# Design review: an antibody Fv against a DUF2442 domain-containing protein

The target is a DUF2442 domain-containing protein from Ruminococcus; DUF marks a domain family of unknown function. The sequence used here may be one domain of a longer protein. The binder is an antibody Fv, a heavy and a light variable domain, and residues are numbered sequentially along each chain.

Target sequence: MKTVISVQPLSNYRLLLEFDNGEKRIGDISPLLAKPVFTFLKDTVFFNAVYIECGAVTWKDQNGNEVDICPDKLYMDSVPA

Starting design, heavy chain then light chain: VH: EVQLVQSGAEVKKPGSSVKVSCKASGYTVTNADMHWVRQAPGQSLEWIGYIYAGLGDMDYNQKFKNRATLTVDNPTNTAYMELSSLRSEDTAFYYCVNAYYGRDYWGQGTLVTVSS VL: DIQLTQSPSTLSASVGDRVTITCRASESIIYSRINYLTWFQQKPGKAPKLLMYAASTLASGVPSRFSGSGSGTEFTLTISSLQPDDFATYYCQQLYEYPLSFGQGTKVEVK

Here is the predicted structure of the unmutated complex.
């Protein structure tokens, strides 16, 4: 199981990720914006407030709820930086 | 204050098309999802689709994919829902909805009656 | 696609009664510990009004006699002491996946 140890928001709904295996990768979040659960991220104020909780990329939605992405899925869907 | 004001009721014949307008105020219509929902008289609600014009993002309920077209006219801050090849079962109230998690604003509804 | 089934379809009640409406989803609608279930109230001739989101969080201006519970696939809307303003039809909606879908409705009417 991969875990994320650092995250930095980039332009166009992308993330710069560092995983616990030392790899740095670019994650493109824009496909997820077409899912209702991630609709709040269309607002870049929310997108840019990304953080790591328990090794997962996490955001707080407009109601304060924590929404995350499975680190293994994010690793598989990202590309080398 | 967000408000959504829809065009008036329409009576249509089977096989024709209808275009319902939804004029928004209190926000810029291209900067949020606009959903469309319908409700046949005495029945439940049915989701048609959404459009987020500023991101070029939209999706349709498969039931309507070949008949419904969602658009936005930015200069007038107005959203449109067009439904073609009308049938009697398309008789319903049609609503535009600016729904943001924890809040929603609904248009007043537009009755579309399809009869021969 | 996710189907929502409400029960009962119609419920007769008196002012002061405790009213319970259930909504069952055909598959789980939880993500990141959030239940993506919304409740609406609708009166004749009017657009639906948001009551509750995230299964249990009251929308702004909704009286505290309304409460929600449940998780995953089974959800309950409760009115602790029915008031005259509460005679209406209630719908659940899922916001977990497209197409968005609604329950068939529960009409709460005067006994």

The site combines helical residues (L33, A34, T39, F40, K42, F46), strand residues (D61, N65, E66, V67, D68) and loop residues (Y13, K35 to F38, D43, Q62, N63, I69). It therefore offers a lysine, exposed hydrophobic side chains and a strand edge with polar groups.

In the starting model, the heavy chain gathers around target K42: D33 and D57 form salt bridges with it, while Y52 and L55 pack against it. Heavy Y100 and Y101 rest on target Q62 and N63. The light chain covers the rest. Y31 packs on target V37, F38 and V67 and hydrogen-bonds to the backbone of D68, where S32 also bonds. I34 contacts N65, Y36 contacts V37, Y53 contacts N63, and Y98 and L100 sit over the stretch from A34 to P36.

Structures and outcomes alike are a model's reading of the interface, not laboratory measurements. Each variant is compared with the reference, meaning the best design at that point.

## 1. Heavy Y100S + light Y98I

This variant pairs a replacement in CDR-H3 with one in CDR-L3, and it is predicted to bind far more weakly. The reference stays as it is. In the reference, heavy Y100 packs on target Q62, and light Y98 packs on A34, K35 and P36. The variant's model is too uncertain to show what either new residue touches. Both replacements remove an aromatic ring from the interface, which may contribute to the loss, but the pair cannot show which one matters more.

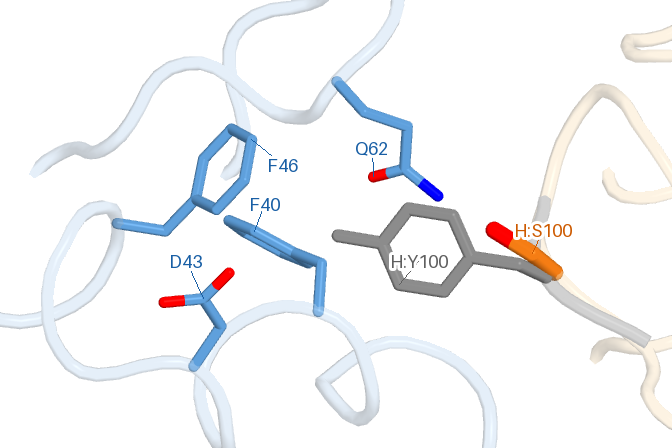
Heavy Y100S laid onto the earlier design's pose, with the old side chain gray, the new one orange and target residues F40, D43, F46 and Q62 blue. In every panel, a dashed line is a polar contact in that particular model; the text counts only contacts that most of the models share.

## 2. Heavy L55M

Replacing this CDR-H2 leucine with methionine is predicted to weaken binding, and the reference is kept. Heavy L55 packs on target K42. M55 keeps that contact and adds one with D43, so the contact list does not explain the result. The two side chains are both hydrophobic and similar in size; an extra neighbor is evidently no guarantee of a better prediction.

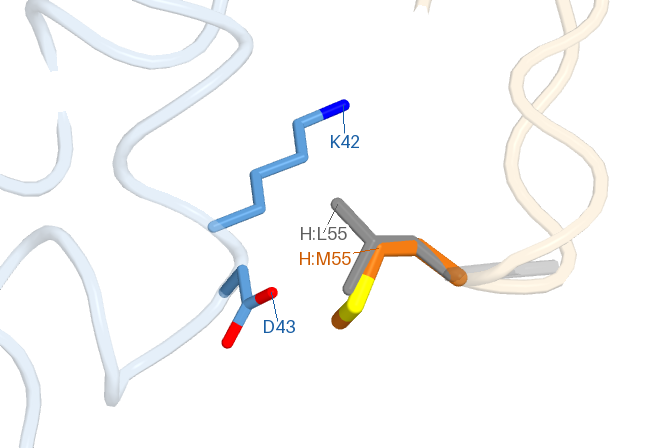
Heavy L55M, with the old binder laid onto the new pose, beside target residues K42 and D43.

## 3. Heavy D57L

Here a charged CDR-H2 residue becomes a hydrophobic one, and the variant is predicted to bind more tightly. It becomes the new reference. Heavy D57 forms a salt bridge with target K42. L57 gives up that charge pairing and packs on L33 and K42 instead. A likely reason is that leucine suits the hydrophobic surface of L33 better than an acid does, while heavy D33 can still supply a negative charge for K42.

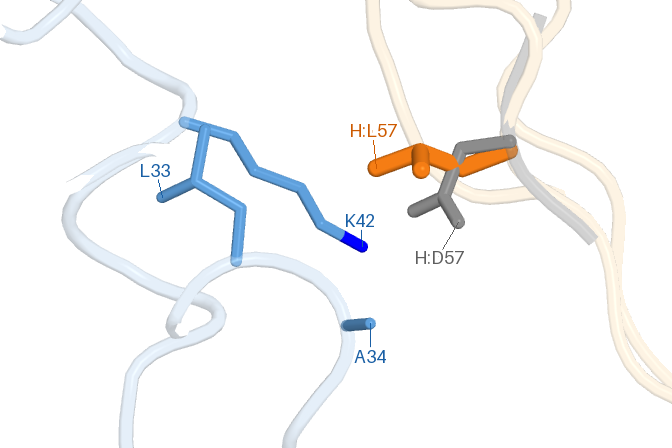
Heavy D57L beside target residues L33, A34 and K42.

## 4. Light A59Q + light L95E

One replacement lies in CDR-L2 and the other in CDR-L3; together they are predicted to strengthen binding. Both are carried forward in the new reference. Light position 59 has no lasting contact with the target before or after the change. Position 95 only grazes target P36 and V37, as leucine and as glutamate alike. Elsewhere, heavy Y100 gains packing on target D43. The direct contacts do not explain the improvement, and the credit cannot be divided between the two replacements.

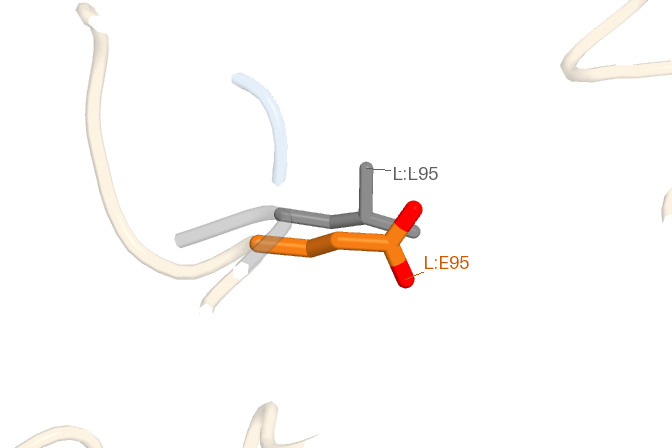
Light L95E, with no target residue close enough to be drawn.

## 5. Light I34F

Swapping this CDR-L1 isoleucine for phenylalanine is predicted to weaken binding severely, so the reference is unchanged. Light I34 packs on target N65. The variant yields no dependable placement for F34, leaving its contacts unknown. The added bulk of the ring may be poorly tolerated here, though the model does not show a specific clash.

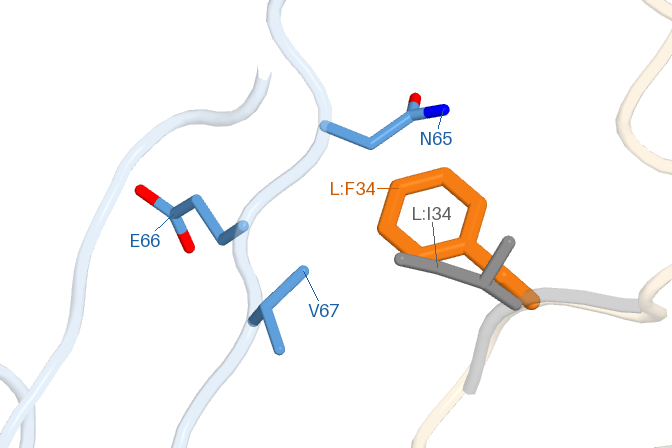
Light I34F laid onto the earlier design's pose, beside target residues N65, E66 and V67.

## 6. Heavy D33H + light Y98W

This variant changes CDR-H1 and CDR-L3 together, and it is predicted to bind far more weakly. Neither replacement is retained. Heavy D33 forms a salt bridge with target K42, while light Y98 packs on K35 and P36. The new arrangement is not modelled reliably at either position. Removing the acid that pairs with K42 is a plausible source of loss, but the light-chain change could be equally responsible.

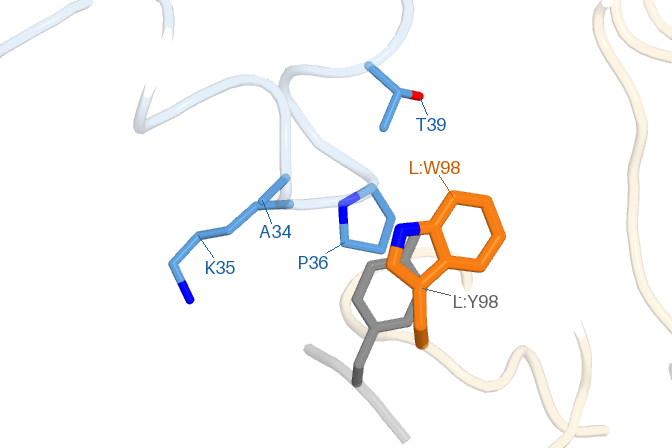
Light Y98W beside target residues A34, K35, P36 and T39.

## 7. Heavy Y100G

With glycine at this CDR-H3 position, the variant is predicted to bind much more weakly, and the reference stands. In the reference, heavy Y100 packs on target F40 and D43 and hydrogen-bonds to D43. No trustworthy contacts can be assigned to G100. Glycine has no side chain to replace the ring or its polar group, which probably accounts for at least part of the drop. Unlike the first variant, this one tests position 100 alone.

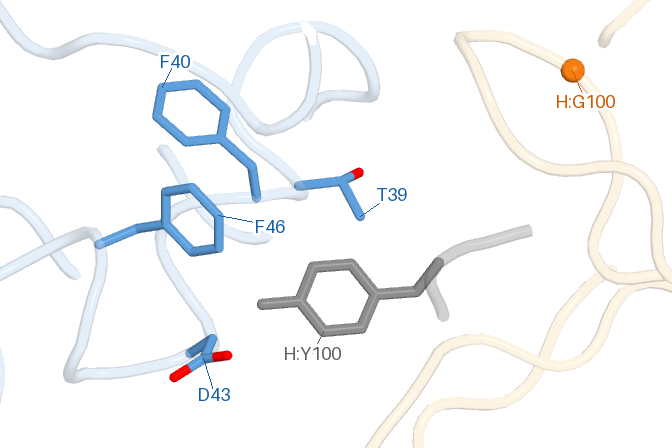
Heavy Y100G laid onto the earlier design's pose, beside target residues T39, F40, D43 and F46.

## 8. Light E97W

Putting tryptophan in place of this CDR-L3 glutamate is predicted to weaken binding by a large margin. The reference remains in place. Light E97 makes only marginal contact with target P36, and the model gives W97 no reliable position. So large a penalty is not explained by the slight contact at stake. The replacement changes both charge and size, and nothing here separates the two.

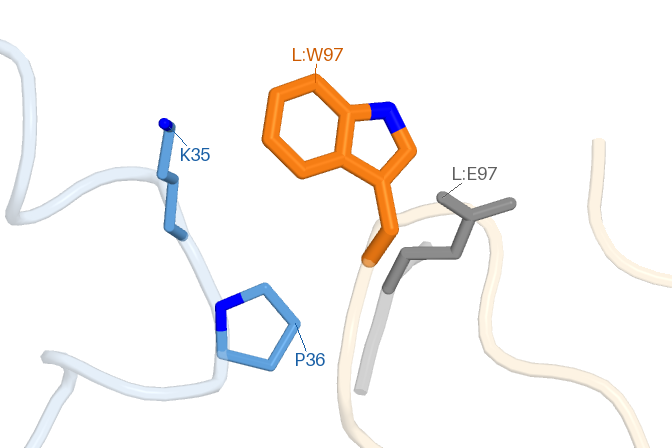
Light E97W beside target residues K35 and P36.

## 9. Light Y98H

This single replacement in CDR-L3 is predicted to bind far more weakly, and it is not carried forward. Light Y98 packs on target K35 and P36; H98 has no confidently modelled contacts. Tyrosine's combination of a large ring and a polar group may suit this spot. Histidine is smaller, isoleucine lacks a ring, and tryptophan is bulkier, although the last two were seen only alongside other changes.

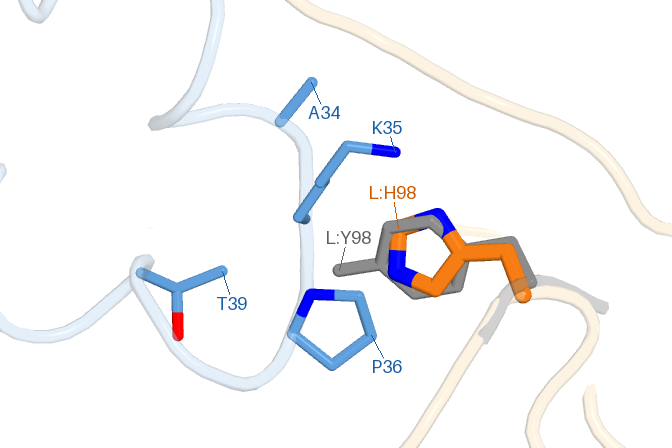
Light Y98H beside target residues A34, K35, P36 and T39.

## 10. Light Y36L

Leucine at this CDR-L1 position is predicted to cause a large loss of binding, leaving the reference as before. Light Y36 packs on target V37, and so does L36. The listed contact survives, so it cannot explain the outcome. Leucine lacks the ring and polar group of tyrosine, and one of those features may matter in a way the contacts do not reveal.

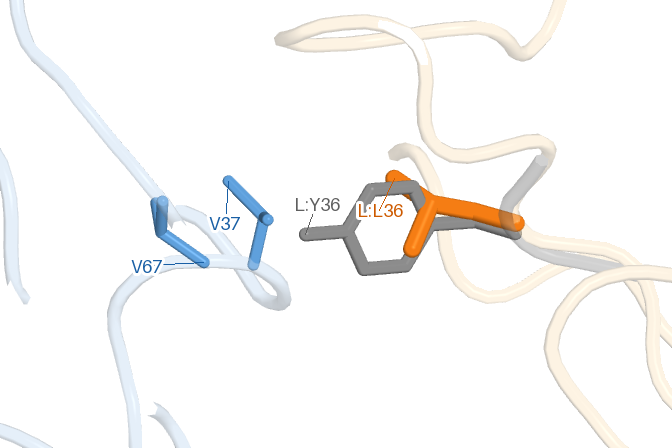
Light Y36L beside target residues V37 and V67.

## 11. Light Y31S

Replacing this CDR-L1 tyrosine with serine is predicted to weaken binding greatly; the reference is retained. Light Y31 packs on target V37, F38 and V67, and its side chain hydrogen-bonds to the backbone of D68. The contacts of S31 cannot be read with confidence. Serine is polar but much smaller, so it probably cannot cover the same hydrophobic surface.

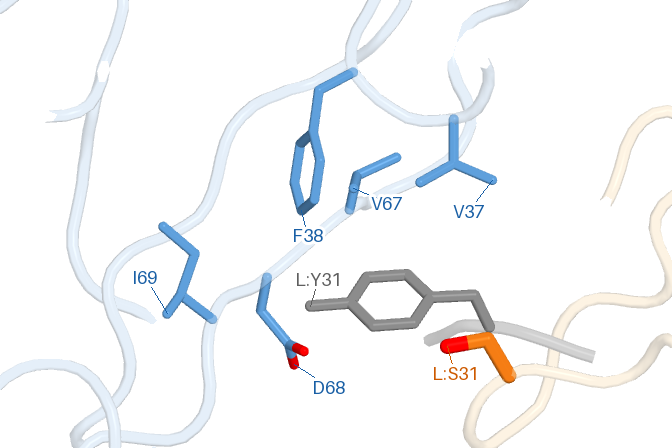
Light Y31S laid onto the earlier design's pose, beside target residues V37, F38, V67, D68 and I69.

## 12. Light Y31V + light E97T

These CDR-L1 and CDR-L3 replacements are together predicted to make binding far weaker, and neither enters the reference. Light Y31 brings its hydrophobic packing and the bond to the backbone of target D68, whereas E97 only skims P36. The model settles on no clear position for V31 or T97. Loss of the tyrosine ring is a reasonable suspect, but this pair does not isolate it.

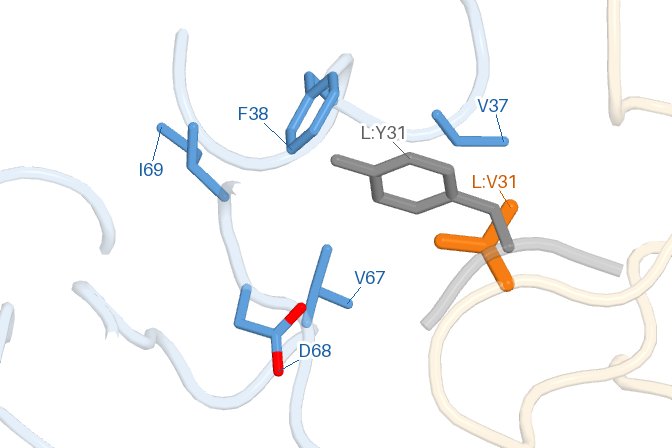
Light Y31V beside target residues V37, F38, V67, D68 and I69.

## 13. Light Y31V

Tested alone, valine at light position 31 is predicted to bind much more weakly than the reference, which therefore stays. V31 has only a faint contact with target V37. The packing on F38 and V67 is gone, as is the hydrogen bond to the backbone of D68. Heavy Y100 also loses its packing on target D43. Valine is hydrophobic but too small to replace the tyrosine's reach, and its side chain cannot hydrogen-bond.

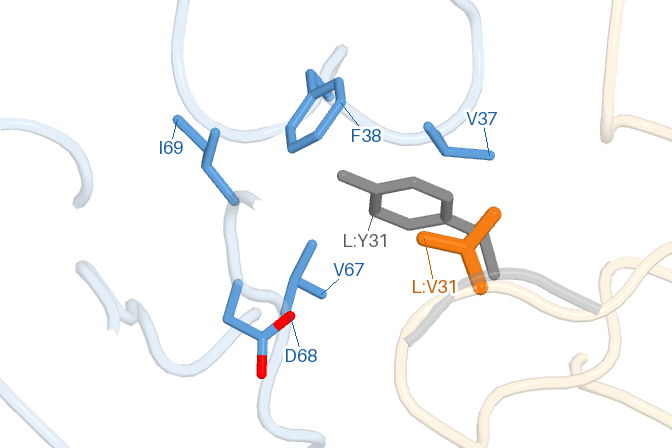
Light Y31V as a single replacement, beside target residues V37, F38, V67, D68 and I69.

## 14. Heavy L57A

Trimming this CDR-H2 leucine to alanine is predicted to weaken binding, and L57 remains in the reference. Heavy L57 packs on target L33 and K42, while A57 holds no lasting contact. The packing of heavy Y100 on target D43 disappears too. Alanine is hydrophobic but short, so the loss plausibly reflects missing side-chain bulk at position 57.

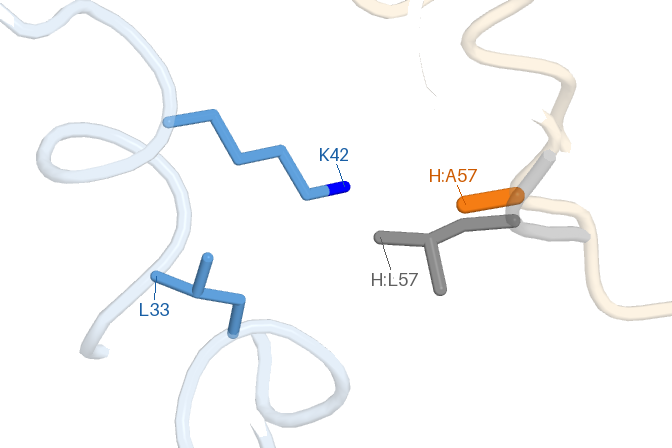
Heavy L57A beside target residues L33 and K42.

## 15. Heavy L55F + light Y36D

This variant combines a larger CDR-H2 side chain with an acidic one in CDR-L1, and it is predicted to bind far more weakly. The reference does not change. Heavy L55 packs on target K42 and light Y36 on V37; neither new residue is placed dependably. An acid is a poor match for the hydrophobic side chain of V37, which may contribute, but the effect of F55 cannot be separated from it.

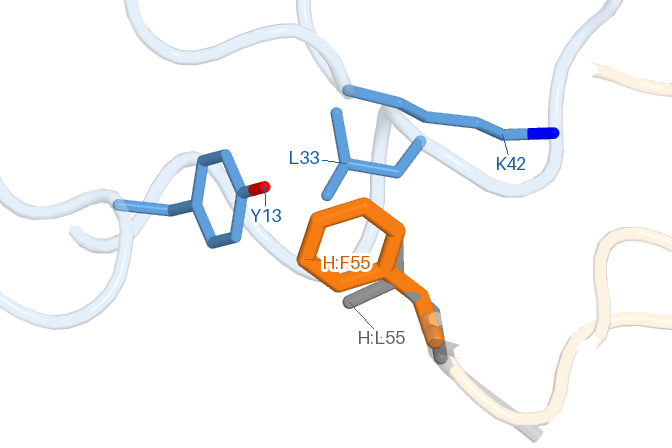
Heavy L55F laid onto the earlier design's pose, beside target residues Y13, L33 and K42.

## 16. Heavy Y101P

Proline in place of this CDR-H3 tyrosine is predicted to strengthen binding, and the variant becomes the reference. Heavy Y101 has no lasting target contact in the preceding reference, whereas P101 packs on target Q62. At the same time, heavy Y100 loses its packing on D43. The new contact may help, but the exchange of one contact for another does not fully explain the gain.

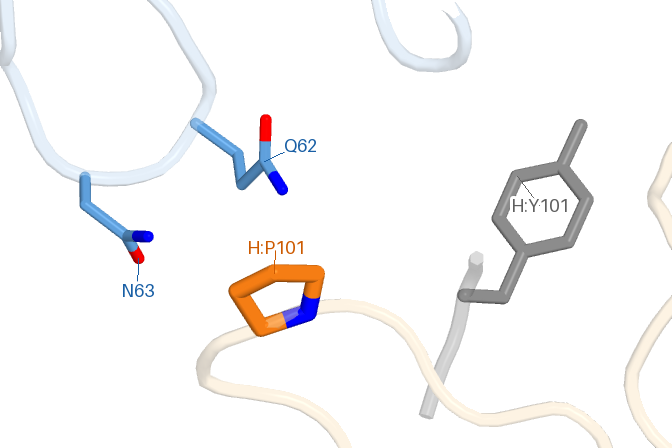
Heavy Y101P, with the old binder laid onto the new pose, beside target residues Q62 and N63.

## 17. Light T57G

Changing this CDR-L2 threonine to glycine is predicted to make binding tighter, and the replacement is adopted. Neither T57 nor G57 has a lasting contact with the target. The improvement therefore has no direct explanation in the interface; an indirect effect is possible but not shown.

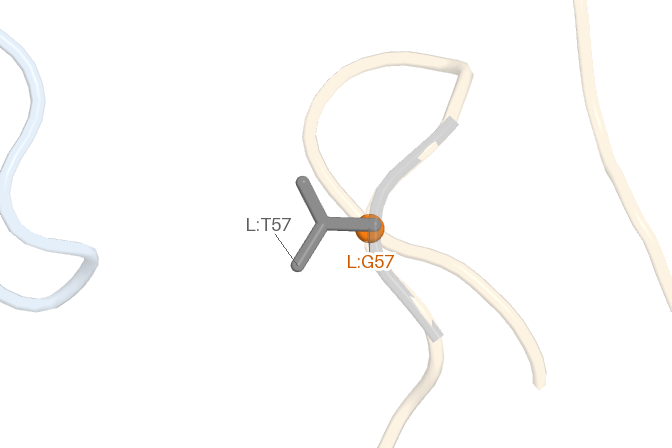
Light T57G, with no target residue close enough to be drawn.

## The resulting design

The best design is the one reached with light T57G. It also carries heavy D57L, light A59Q, light L95E and heavy Y101P, and it is predicted to bind far more tightly than the starting design. Its modelled interface is confident.

Final design, heavy chain then light chain: VH: EVQLVQSGAEVKKPGSSVKVSCKASGYTVTNADMHWVRQAPGQSLEWIGYIYAGLGLMDYNQKFKNRATLTVDNPTNTAYMELSSLRSEDTAFYYCVNAYPGRDYWGQGTLVTVSS VL: DIQLTQSPSTLSASVGDRVTITCRASESIIYSRINYLTWFQQKPGKAPKLLMYAASGLQSGVPSRFSGSGSGTEFTLTISSLQPDDFATYYCQQEYEYPLSFGQGTKVEVK

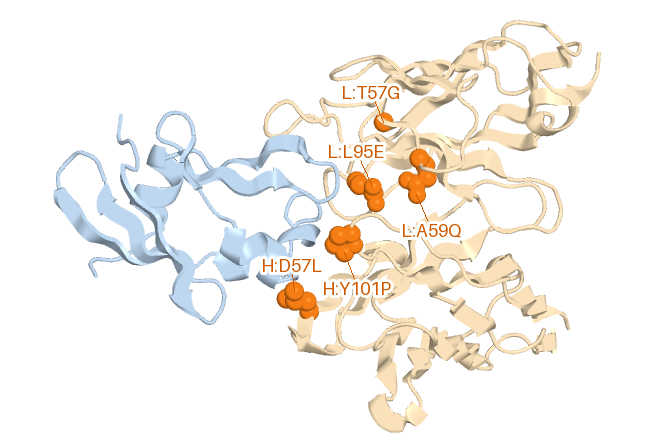
The whole final complex, with the target pale blue, the binder pale orange and the side chains that differ from the start shown as orange spheres.

## What this target wants from a binder

The predictions favor one acid facing target K42, with hydrophobic packing around it. Heavy D33 supplies the salt bridge in the final model; its only replacement, histidine, came with another change, so its importance is likely rather than isolated. Heavy position 57 favors leucine over both aspartate and alanine, consistent with a need for hydrophobic bulk near target L33. At heavy 55, leucine is preferred to methionine, while phenylalanine remains unresolved because it was paired.

On the light chain, Y31 is the clearest anchor. It spans target V37, F38 and V67 and bonds to the backbone of D68; neither serine nor valine is predicted to replace it. Keep Y36 and Y98 as well: leucine at 36 and histidine at 98 each bring a large predicted loss alone. Isoleucine at 34, against target N65, is favored over phenylalanine.

In CDR-H3, proline at 101 is favored, with contacts to target F40 and Q62 in the final model. Glycine at heavy 100 is predicted to be costly, but that test preceded P101, and Y100 has no listed contact in the final interface. Its present role is worth rechecking.

At the margins, light E97 should not become tryptophan; threonine there was never tested alone. Light G57 and the Q59 and E95 pair are favored without a contact-based reason, so they are better treated as useful observations than as general rules.